The binder covers a mostly helical surface of the ribonuclease VapC from unclassified Gammaproteobacteria, where nonpolar and aromatic side chains lie among charged ones, with a loop along one edge. It is a minibinder of 64 residues that meets this surface mainly through its first and third helices.

Target sequence: MSAGFLLDTCAISEPTRTRPDAAVVAWLDQDHTAKQCYISVITVAEIQQGISRLGDVVRAGKLHTWLNNVMLPKFHGRTLDVDMDTAKLWGDMRGQAMRQGRPLTMVDSLLAATARTHGLTVVTRNVRDFETMGVEVFNPWESPR

Starting binder: MLSKSELREKYSFQFTKGYFQARETGDKDAALEALLEWFEENEGDVDPEDVTEVFESFFKEMDQ

Structure prediction before any mutation:
């Protein structure tokens, strides 16, 4: 079994959506799962990018408060930087994919490299985006239960 | 039994969902009712008055 989970942006953002999937939100709050879930600094960057792109100043402000007062404190101690081993693996993954004519997206490959370095399972709705990256993937939107 | 602080921390994504639904619909009471129903169905040991108090506190924090 993996040492835990690495949440992509769609997974951690689900509770803020207009029609959140109730099973996904409940999965995120499970006591065992919550203590074994990690995020990447790149996921924080993606959330900030999404907030900064919003034209709705009121919603952007509330998401800023959510990021700073709910998400970041919740993942204190479980927010992963891009360390040297991850950076090297990430570059190798992308370089090999480019040679094979199948370039990897920067964000997804960085998340996969982070997960591989730390022995984590990527939690995502978009399983196919990670299938060639040598990482275990879990989709709580389609999990039986 | 969970303290109110522990309840907020453990179920922070449920309270997040409730808050954003309240803001999206403009109906905070409906969001609280949905949250209380979820706890009744999934965490029957949790006192509904504690859920209400935590949700009110969470809402106030988010709106500051």
């Amino acid at each position: 079994m993996s040492a835990g989970f690495l949440l992509d942006t769609c997974a951690i953002s689900e509770p803020t959506r207009t029609r959140p999937d109730a099973a996904v939100v409940a999965w995120l709050d499970q006591d065992h799962t919550a203590k074994q879930c990690y995020i990447s600094v790149i996921t924080v960057a993606e959330i900030q990018q999404g907030i900064s792109r919003l034209g709705d100043v009121v919603r952007a402000g509330k998401l800023h408060t959510w990021l700073n007062n709910v998400m970041l404190p919740k993942f204190h101690g479980r927010t992963l930087d891009v360390d040297m081993d991850t950076a090297k693996l990430w570059g190798d993954m992308r370089g090999q994919a480019m040679r094979q004519g199948r370039p990897l997206t920067m964000v997804d490959s960085l998340l996969a490299a982070t997960a591989r370095t730390h022995g984590l399972t990527v939690v995502t709705r978009n399983v196919r985006d990670f299938e060639t990256m040598g990482v275990e993937v879990f989709n709580p939107w389609e999990s039986p239960r | 039994m969970l303290s109110k602080s522990e309840l907020r921390e453990k179920y922070s994504f449920q309270f997040t969902k409730g808050y954003f639904q309240a803001r999206e619909t403009g109906d905070k009471d409906a969001a609280l009712e949905a949250l209380l129903e979820w706890f009744e169905e999934n965490e029957g040991d949790v006192d509904p008055e504690d859920v209400t108090e935590v949700f009110e506190s969470f809402f106030k924090e988010m709106d500051q």

All structures and binding effects here are model predictions, so experiments might show something different. Edits are always in the binder, and each mutant is built from and compared with the incumbent, the best design up to that point.

Binder Asp63, in the third helix, forms a salt bridge with target Lys62. What does p.Asp63Met do?

Prediction: Binding is much weaker, and the mutant has no reliable placement on the target. Methionine cannot pair with the lysine's positive charge, which suggests that the salt bridge matters.

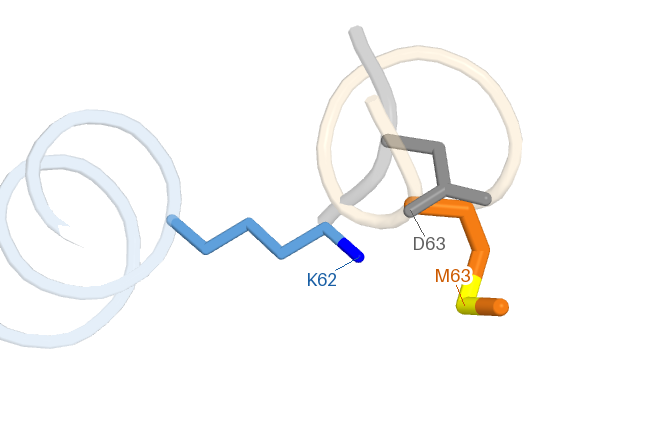
The p.Asp63Met edit near target Lys62, with the old side chain gray, the new one orange and target residues blue. The close-ups each come from a single predicted structure, whose polar contacts are dashed; the text follows the consensus of the predictions, so the two can differ.

In the first helix, binder Phe20 lies against target Thr16, Lys62, Leu63 and Trp66, while binder Arg23 sits near the similarly charged target Lys62. How do p.Phe20Ile and p.Arg23Ala fare together?

Prediction: The pair makes predicted binding far weaker, and its position is uncertain. Isoleucine may fill the ring's space poorly, but the two effects cannot be separated.

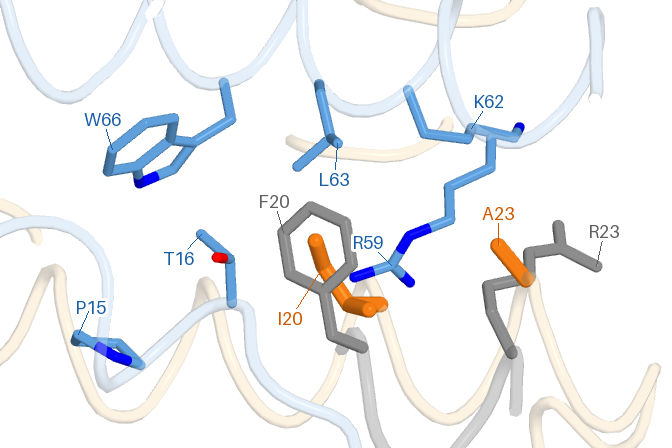
The p.Phe20Ile and p.Arg23Ala edits with target Thr16, Lys62, Leu63 and Trp66.

Binder Glu24, in the first helix, rests on Thr18 in the target's loop. What follows from p.Glu24Asp?

Prediction: Weaker binding is expected. Aspartate keeps the charge but is one carbon shorter. Reach could be the issue, though no dependable complex is available to check.

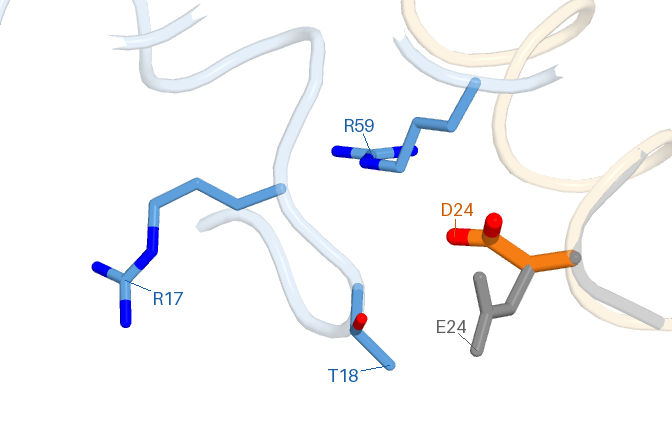
The p.Glu24Asp edit beside target Arg17, Thr18 and Arg59.

Binder Lys17, midway along the first helix, lies against target Pro20 and Val25. What is the effect of p.Lys17Phe?

Prediction: Modelled binding becomes much weaker, with no clear docking position. Although those neighbours are nonpolar, a broad, rigid ring may not fit where a slender, flexible chain does.

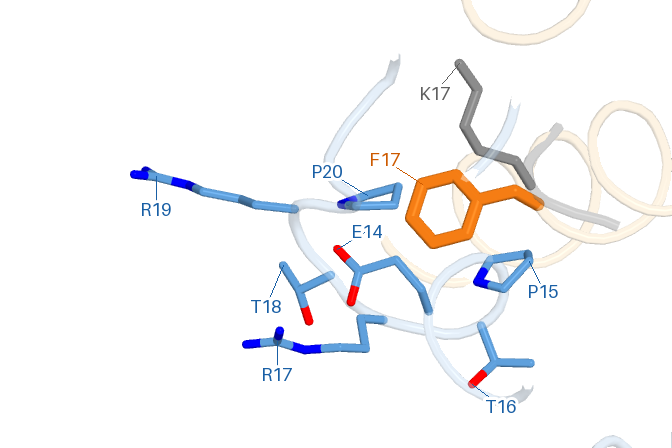
The p.Lys17Phe edit near target Pro15, Thr18 and Pro20.

Binder Arg23 holds its positive charge close to target Lys62. What happens with p.Arg23Leu?

Prediction: Predicted binding is stronger, and this mutant becomes the incumbent. Leu23 nestles against the target lysine. The likely benefit is that charge repulsion gives way to nonpolar contact with the lysine's hydrocarbon stem.

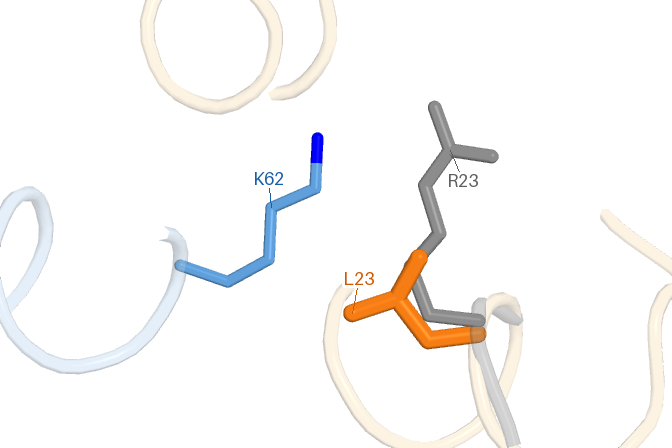
The p.Arg23Leu edit beside target Lys62.

Binder Met62, in the third helix, presses against target Thr65 and Trp66. How does p.Met62Gln compare?

Prediction: It gives far weaker computed binding. The glutamine lies against target Lys62 instead, and that lysine loses both its contact with binder Tyr19 and its salt bridge with binder Asp63. A polar amide probably suits the tryptophan surface poorly and unsettles nearby contacts.

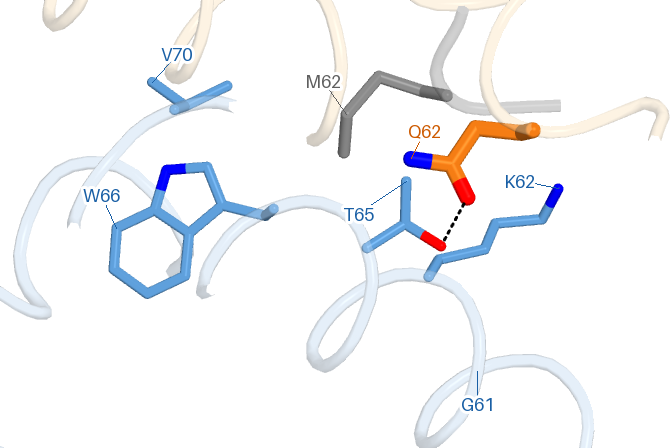
The p.Met62Gln edit with target Lys62, Thr65 and Trp66.

Binder Tyr11, in the first helix, only grazes target Asp29, while binder Asp63 pairs with target Lys62. What comes of combining p.Tyr11Phe and p.Asp63Met?

Prediction: Binding is expected to be much weaker, and the placement is unreliable. The Asp63 edit had this effect alone, so the result says little about Phe11.

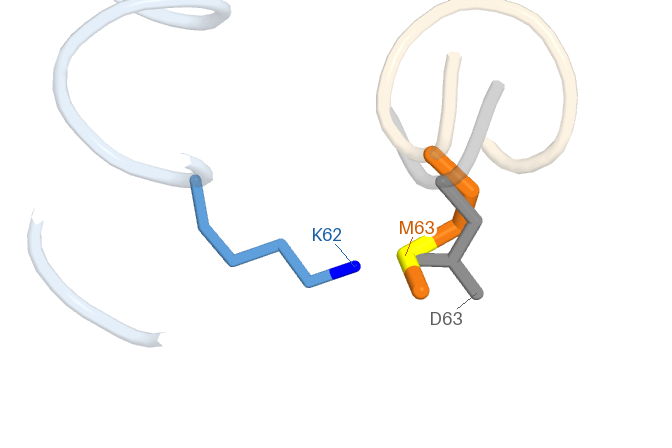
The p.Asp63Met edit of this mutant near target Lys62.

Binder Tyr11 brushes target Asp29, and binder Glu24 rests on target Thr18. What about p.Tyr11Phe with p.Glu24Asp?

Prediction: Stronger predicted binding makes this the incumbent, with both edits kept alongside Leu23. Phe11 still just brushes target Asp29, while Asp24 forms a hydrogen bond to target Thr18 and a salt bridge with target Arg59. These may outweigh the lost salt bridge from binder Lys10 to target Asp31 and the lost hydrogen bonds from binder Gln21 to the backbone of target Arg17 and Thr18. Yet Asp24 alone weakened predicted binding before Leu23 was present, so context seems to matter, and neither edit can take sole credit.

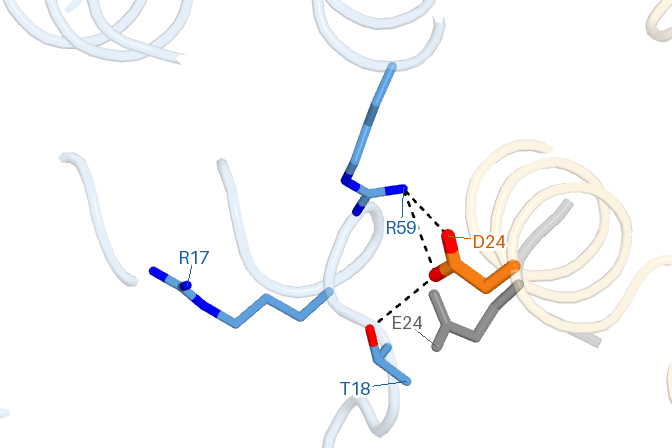
The p.Glu24Asp edit of this mutant with target Arg17, Thr18 and Arg59.

Binder Asp63 still forms its salt bridge with target Lys62. How does p.Asp63Met behave in this background?

Prediction: Once again, modelled binding is far weaker and the complex is poorly defined. The edits gained so far apparently cannot replace this charge pair.

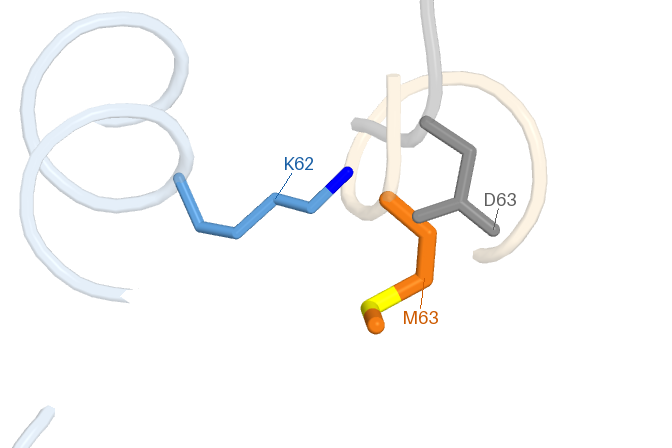
The p.Asp63Met edit next to target Lys62.

In the first helix, binder Lys17 contacts target Pro20 and Val25, and binder Tyr19 leans on target Lys62. What do p.Lys17Ala and p.Tyr19Phe do together?

Prediction: Much weaker binding is computed, with no trustworthy arrangement of the two proteins. One edit removes most of a side chain and the other a hydroxyl, and this mutant cannot apportion the loss.

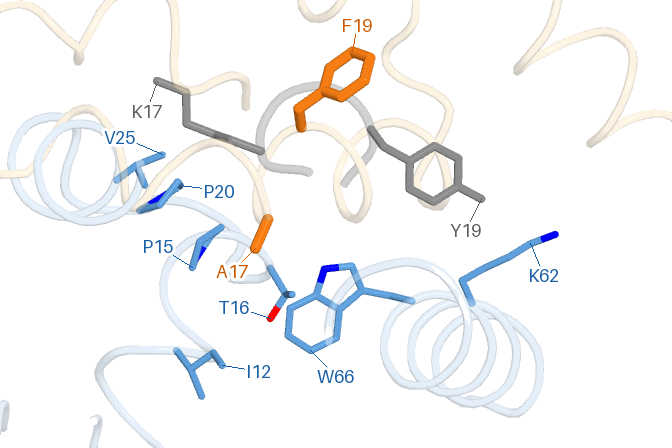
The p.Lys17Ala and p.Tyr19Phe edits with target Pro20, Val25 and Lys62.

Binder Ser12, in the first helix, makes a hydrogen bond to target Lys74. What does p.Ser12Val change?

Prediction: Predicted binding turns far weaker, and the binder's position is in doubt. Valine has no hydroxyl to accept that bond, and its branched shape may also crowd the site or strain the helix.

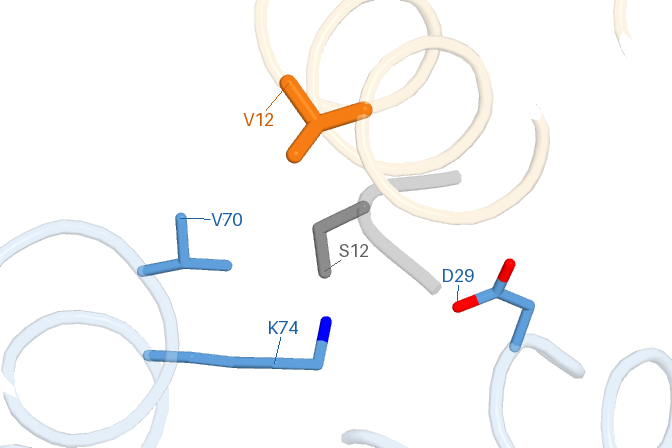
The p.Ser12Val edit near target Asp29, Val70 and Lys74.

Binder Phe11 makes only glancing contact with target Asp29. Where does p.Phe11Met leave the design?

Prediction: The mutant has weaker modelled binding. Met11 sits more fully against target Asp29, and binder Lys10 regains its salt bridge with target Asp31. These added contacts do not explain the loss.

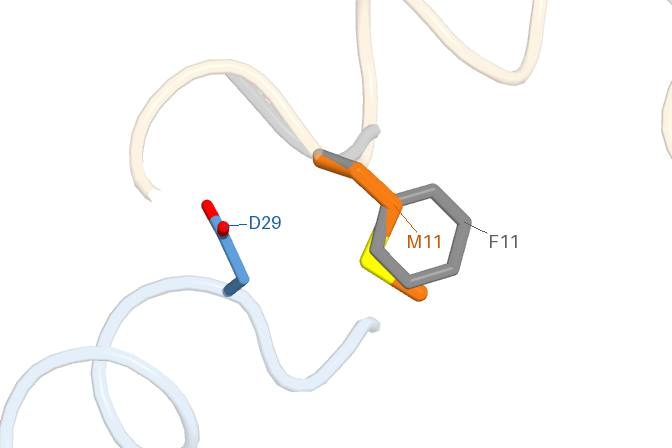
The p.Phe11Met edit beside target Asp29.

Binder Tyr19 lays its ring against target Lys62. What results from p.Tyr19Glu?

Prediction: Expected binding is much weaker, and no convincing complex emerges. Glutamate might seem a natural partner for lysine, but the ring's packing may be worth more here than another negative charge.

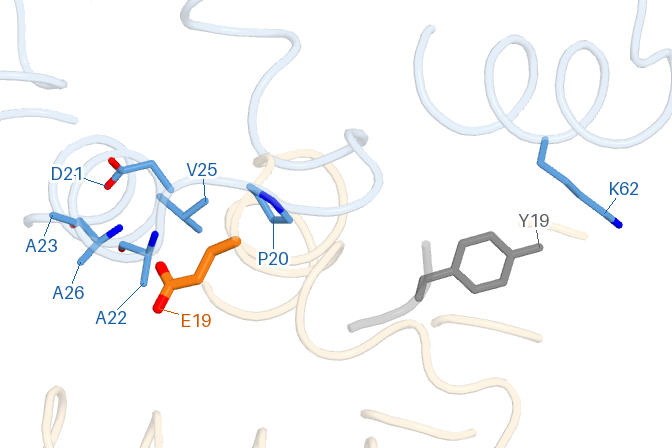
The p.Tyr19Glu edit with target residues including Pro20, Val25 and Lys62.

Binder Phe11 just reaches target Asp29. How does the design respond to p.Phe11Ala?

Prediction: With alanine, computed binding is far weaker and the placement uncertain. So light a contact hardly accounts for this. Since methionine costs less than alanine, bulk here may support the binder's own fold, with a ring doing so best.

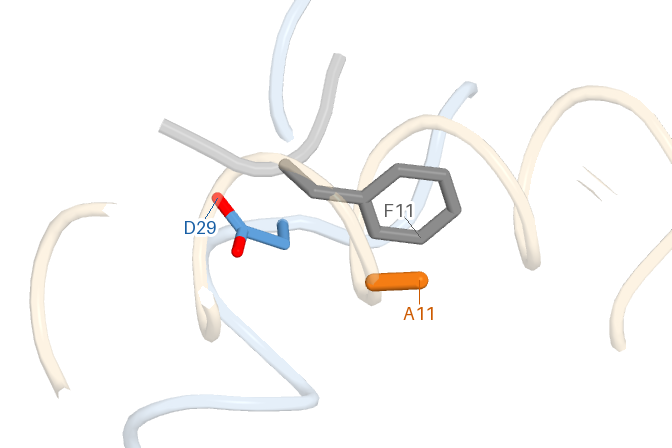
The p.Phe11Ala edit near target Asp29.

Binder Glu61, in the third helix, skims target Thr65 and Asn69. What does p.Glu61Phe bring?

Prediction: Binding is predicted to be stronger, and Phe61 is carried forward in the new incumbent. Its ring settles against target Asn69, probably covering more surface than the loosely engaged glutamate did.

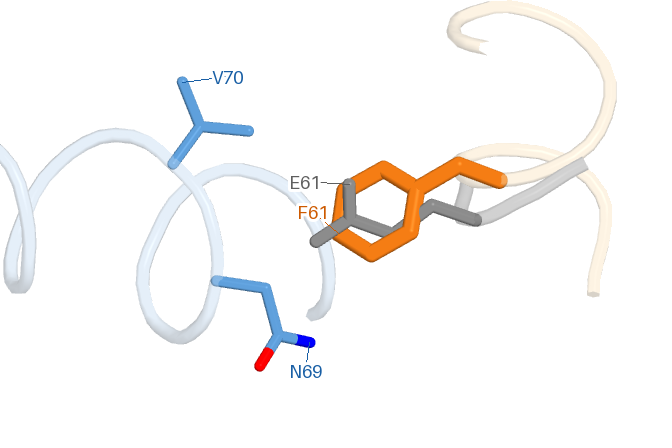
The p.Glu61Phe edit with target Asn69 and Val70.

Binder Ser12 retains its hydrogen bond to target Lys74. What does p.Ser12Val do with Phe61 present?

Prediction: Much weaker predicted binding recurs, again without a reliable placement. The repeat supports a preference for a small polar side chain here.

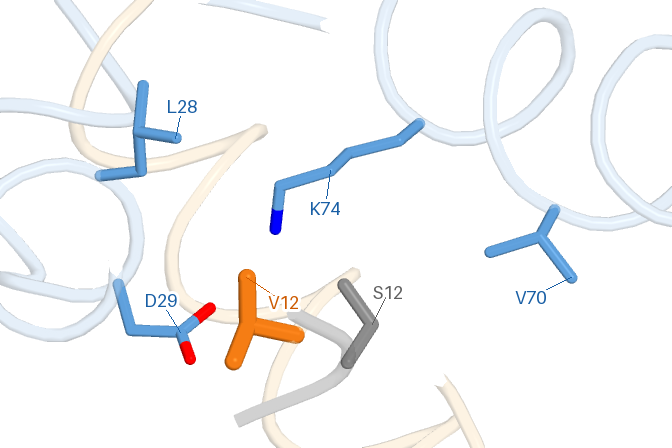
The p.Ser12Val edit with target Leu28, Asp29, Val70 and Lys74.

Binder Lys17 lies on target Pro20 and Val25, whereas binder Glu56, in the third helix, has no lasting contact with the target. How do p.Lys17Ala and p.Glu56Asn fare?

Prediction: Together they leave modelled binding far weaker. Ala17 contacts target Pro15 and Val25, Asn56 stays clear of the target, and binder Thr16 gains a hydrogen bond to target Trp66. Losing the long lysine is the likelier cause, though this pair cannot establish it.

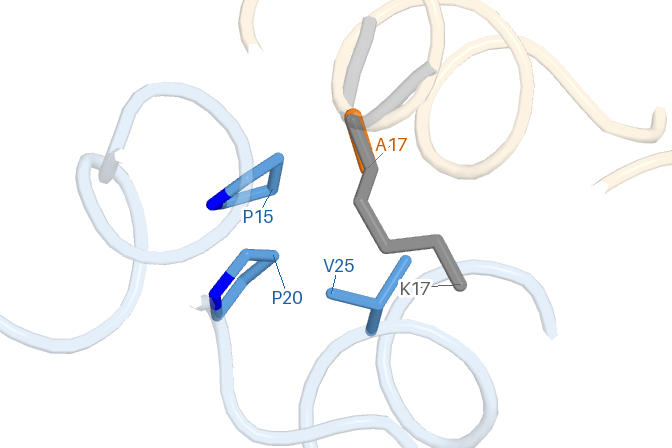
The p.Lys17Ala edit of this mutant with target Pro15, Pro20 and Val25.

Binder Arg8, early in the first helix, makes no consistent contact with the target. What is the effect of p.Arg8Tyr?

Prediction: Computed binding comes out weaker. Tyr8 grazes target Val70, and binder Thr16 gains a hydrogen bond to target Trp66, so the contacts offer no clear explanation.

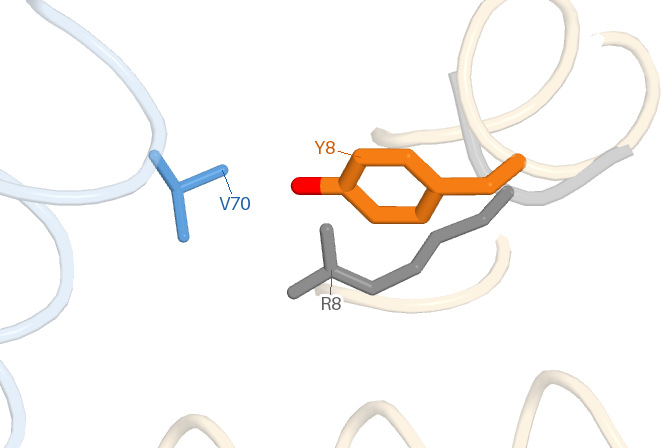
The p.Arg8Tyr edit near target Val70.

Binder Lys17 stretches across target Pro20 and Val25. What does p.Lys17Ala do by itself?

Prediction: Alone, it makes predicted binding much weaker. Ala17 only skims target Pro15, Pro20 and Val25. This edit could therefore account for the losses in both double mutants containing it. Together with the phenylalanine result, it suggests that the site needs length without a bulky ring.

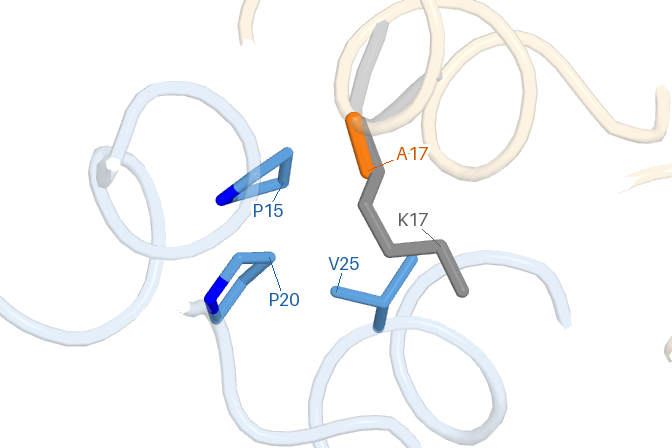
The p.Lys17Ala edit beside target Pro15, Pro20 and Val25.

The best design overall carries p.Tyr11Phe, p.Arg23Leu, p.Glu24Asp and p.Glu61Phe. Its predicted binding is far stronger than that of the starting binder, and its interface is modelled with confidence.

Final binder: MLSKSELREKFSFQFTKGYFQALDTGDKDAALEALLEWFEENEGDVDPEDVTEVFESFFKFMDQ

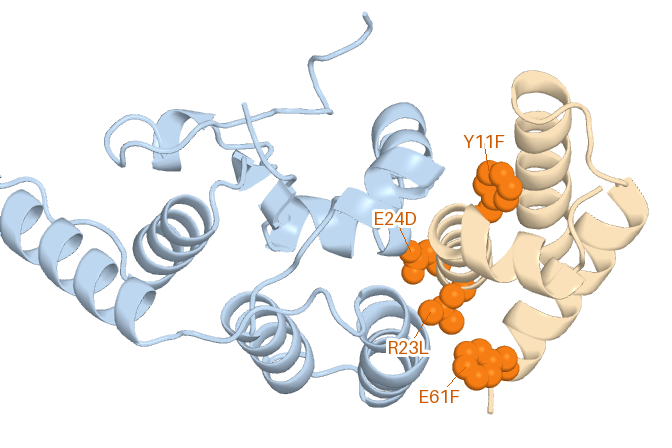
The final complex, with the target pale blue, the binder pale orange and side chains that differ from the start as orange spheres.

The predictions favor a nonpolar centre held by well-placed polar contacts. Binder Phe13 spans target Ile12, Pro15, Leu28, Asp29, Lys74 and Phe75, although no mutant tests it. Binder Phe20 and Met62 lie against target Trp66, while Phe58, also untested, covers target Val70. Nearby, a ring at binder position 61 suits target Asn69.

Around target Lys62, the favored arrangement is an acid at binder position 63, tyrosine at 19 and a nonpolar leucine at 23. Elsewhere, the models prefer a small hydroxyl at binder position 12 for target Lys74, a long, slender lysine at 17 for target Pro20 and Val25, and an aromatic ring at 11. Aspartate at 24 links target Thr18 and Arg59, but is favored only in the company of Phe11 and Leu23.

The predictions argue against a positive charge beside target Lys62, a polar replacement for binder Met62, an acid in place of binder Tyr19, and nonpolar replacements for binder Ser12 or Asp63. They also disfavor cutting binder positions 11 or 17 back to alanine, or placing rings at 8 or 17. Extra contacts alone do not ensure stronger predicted binding.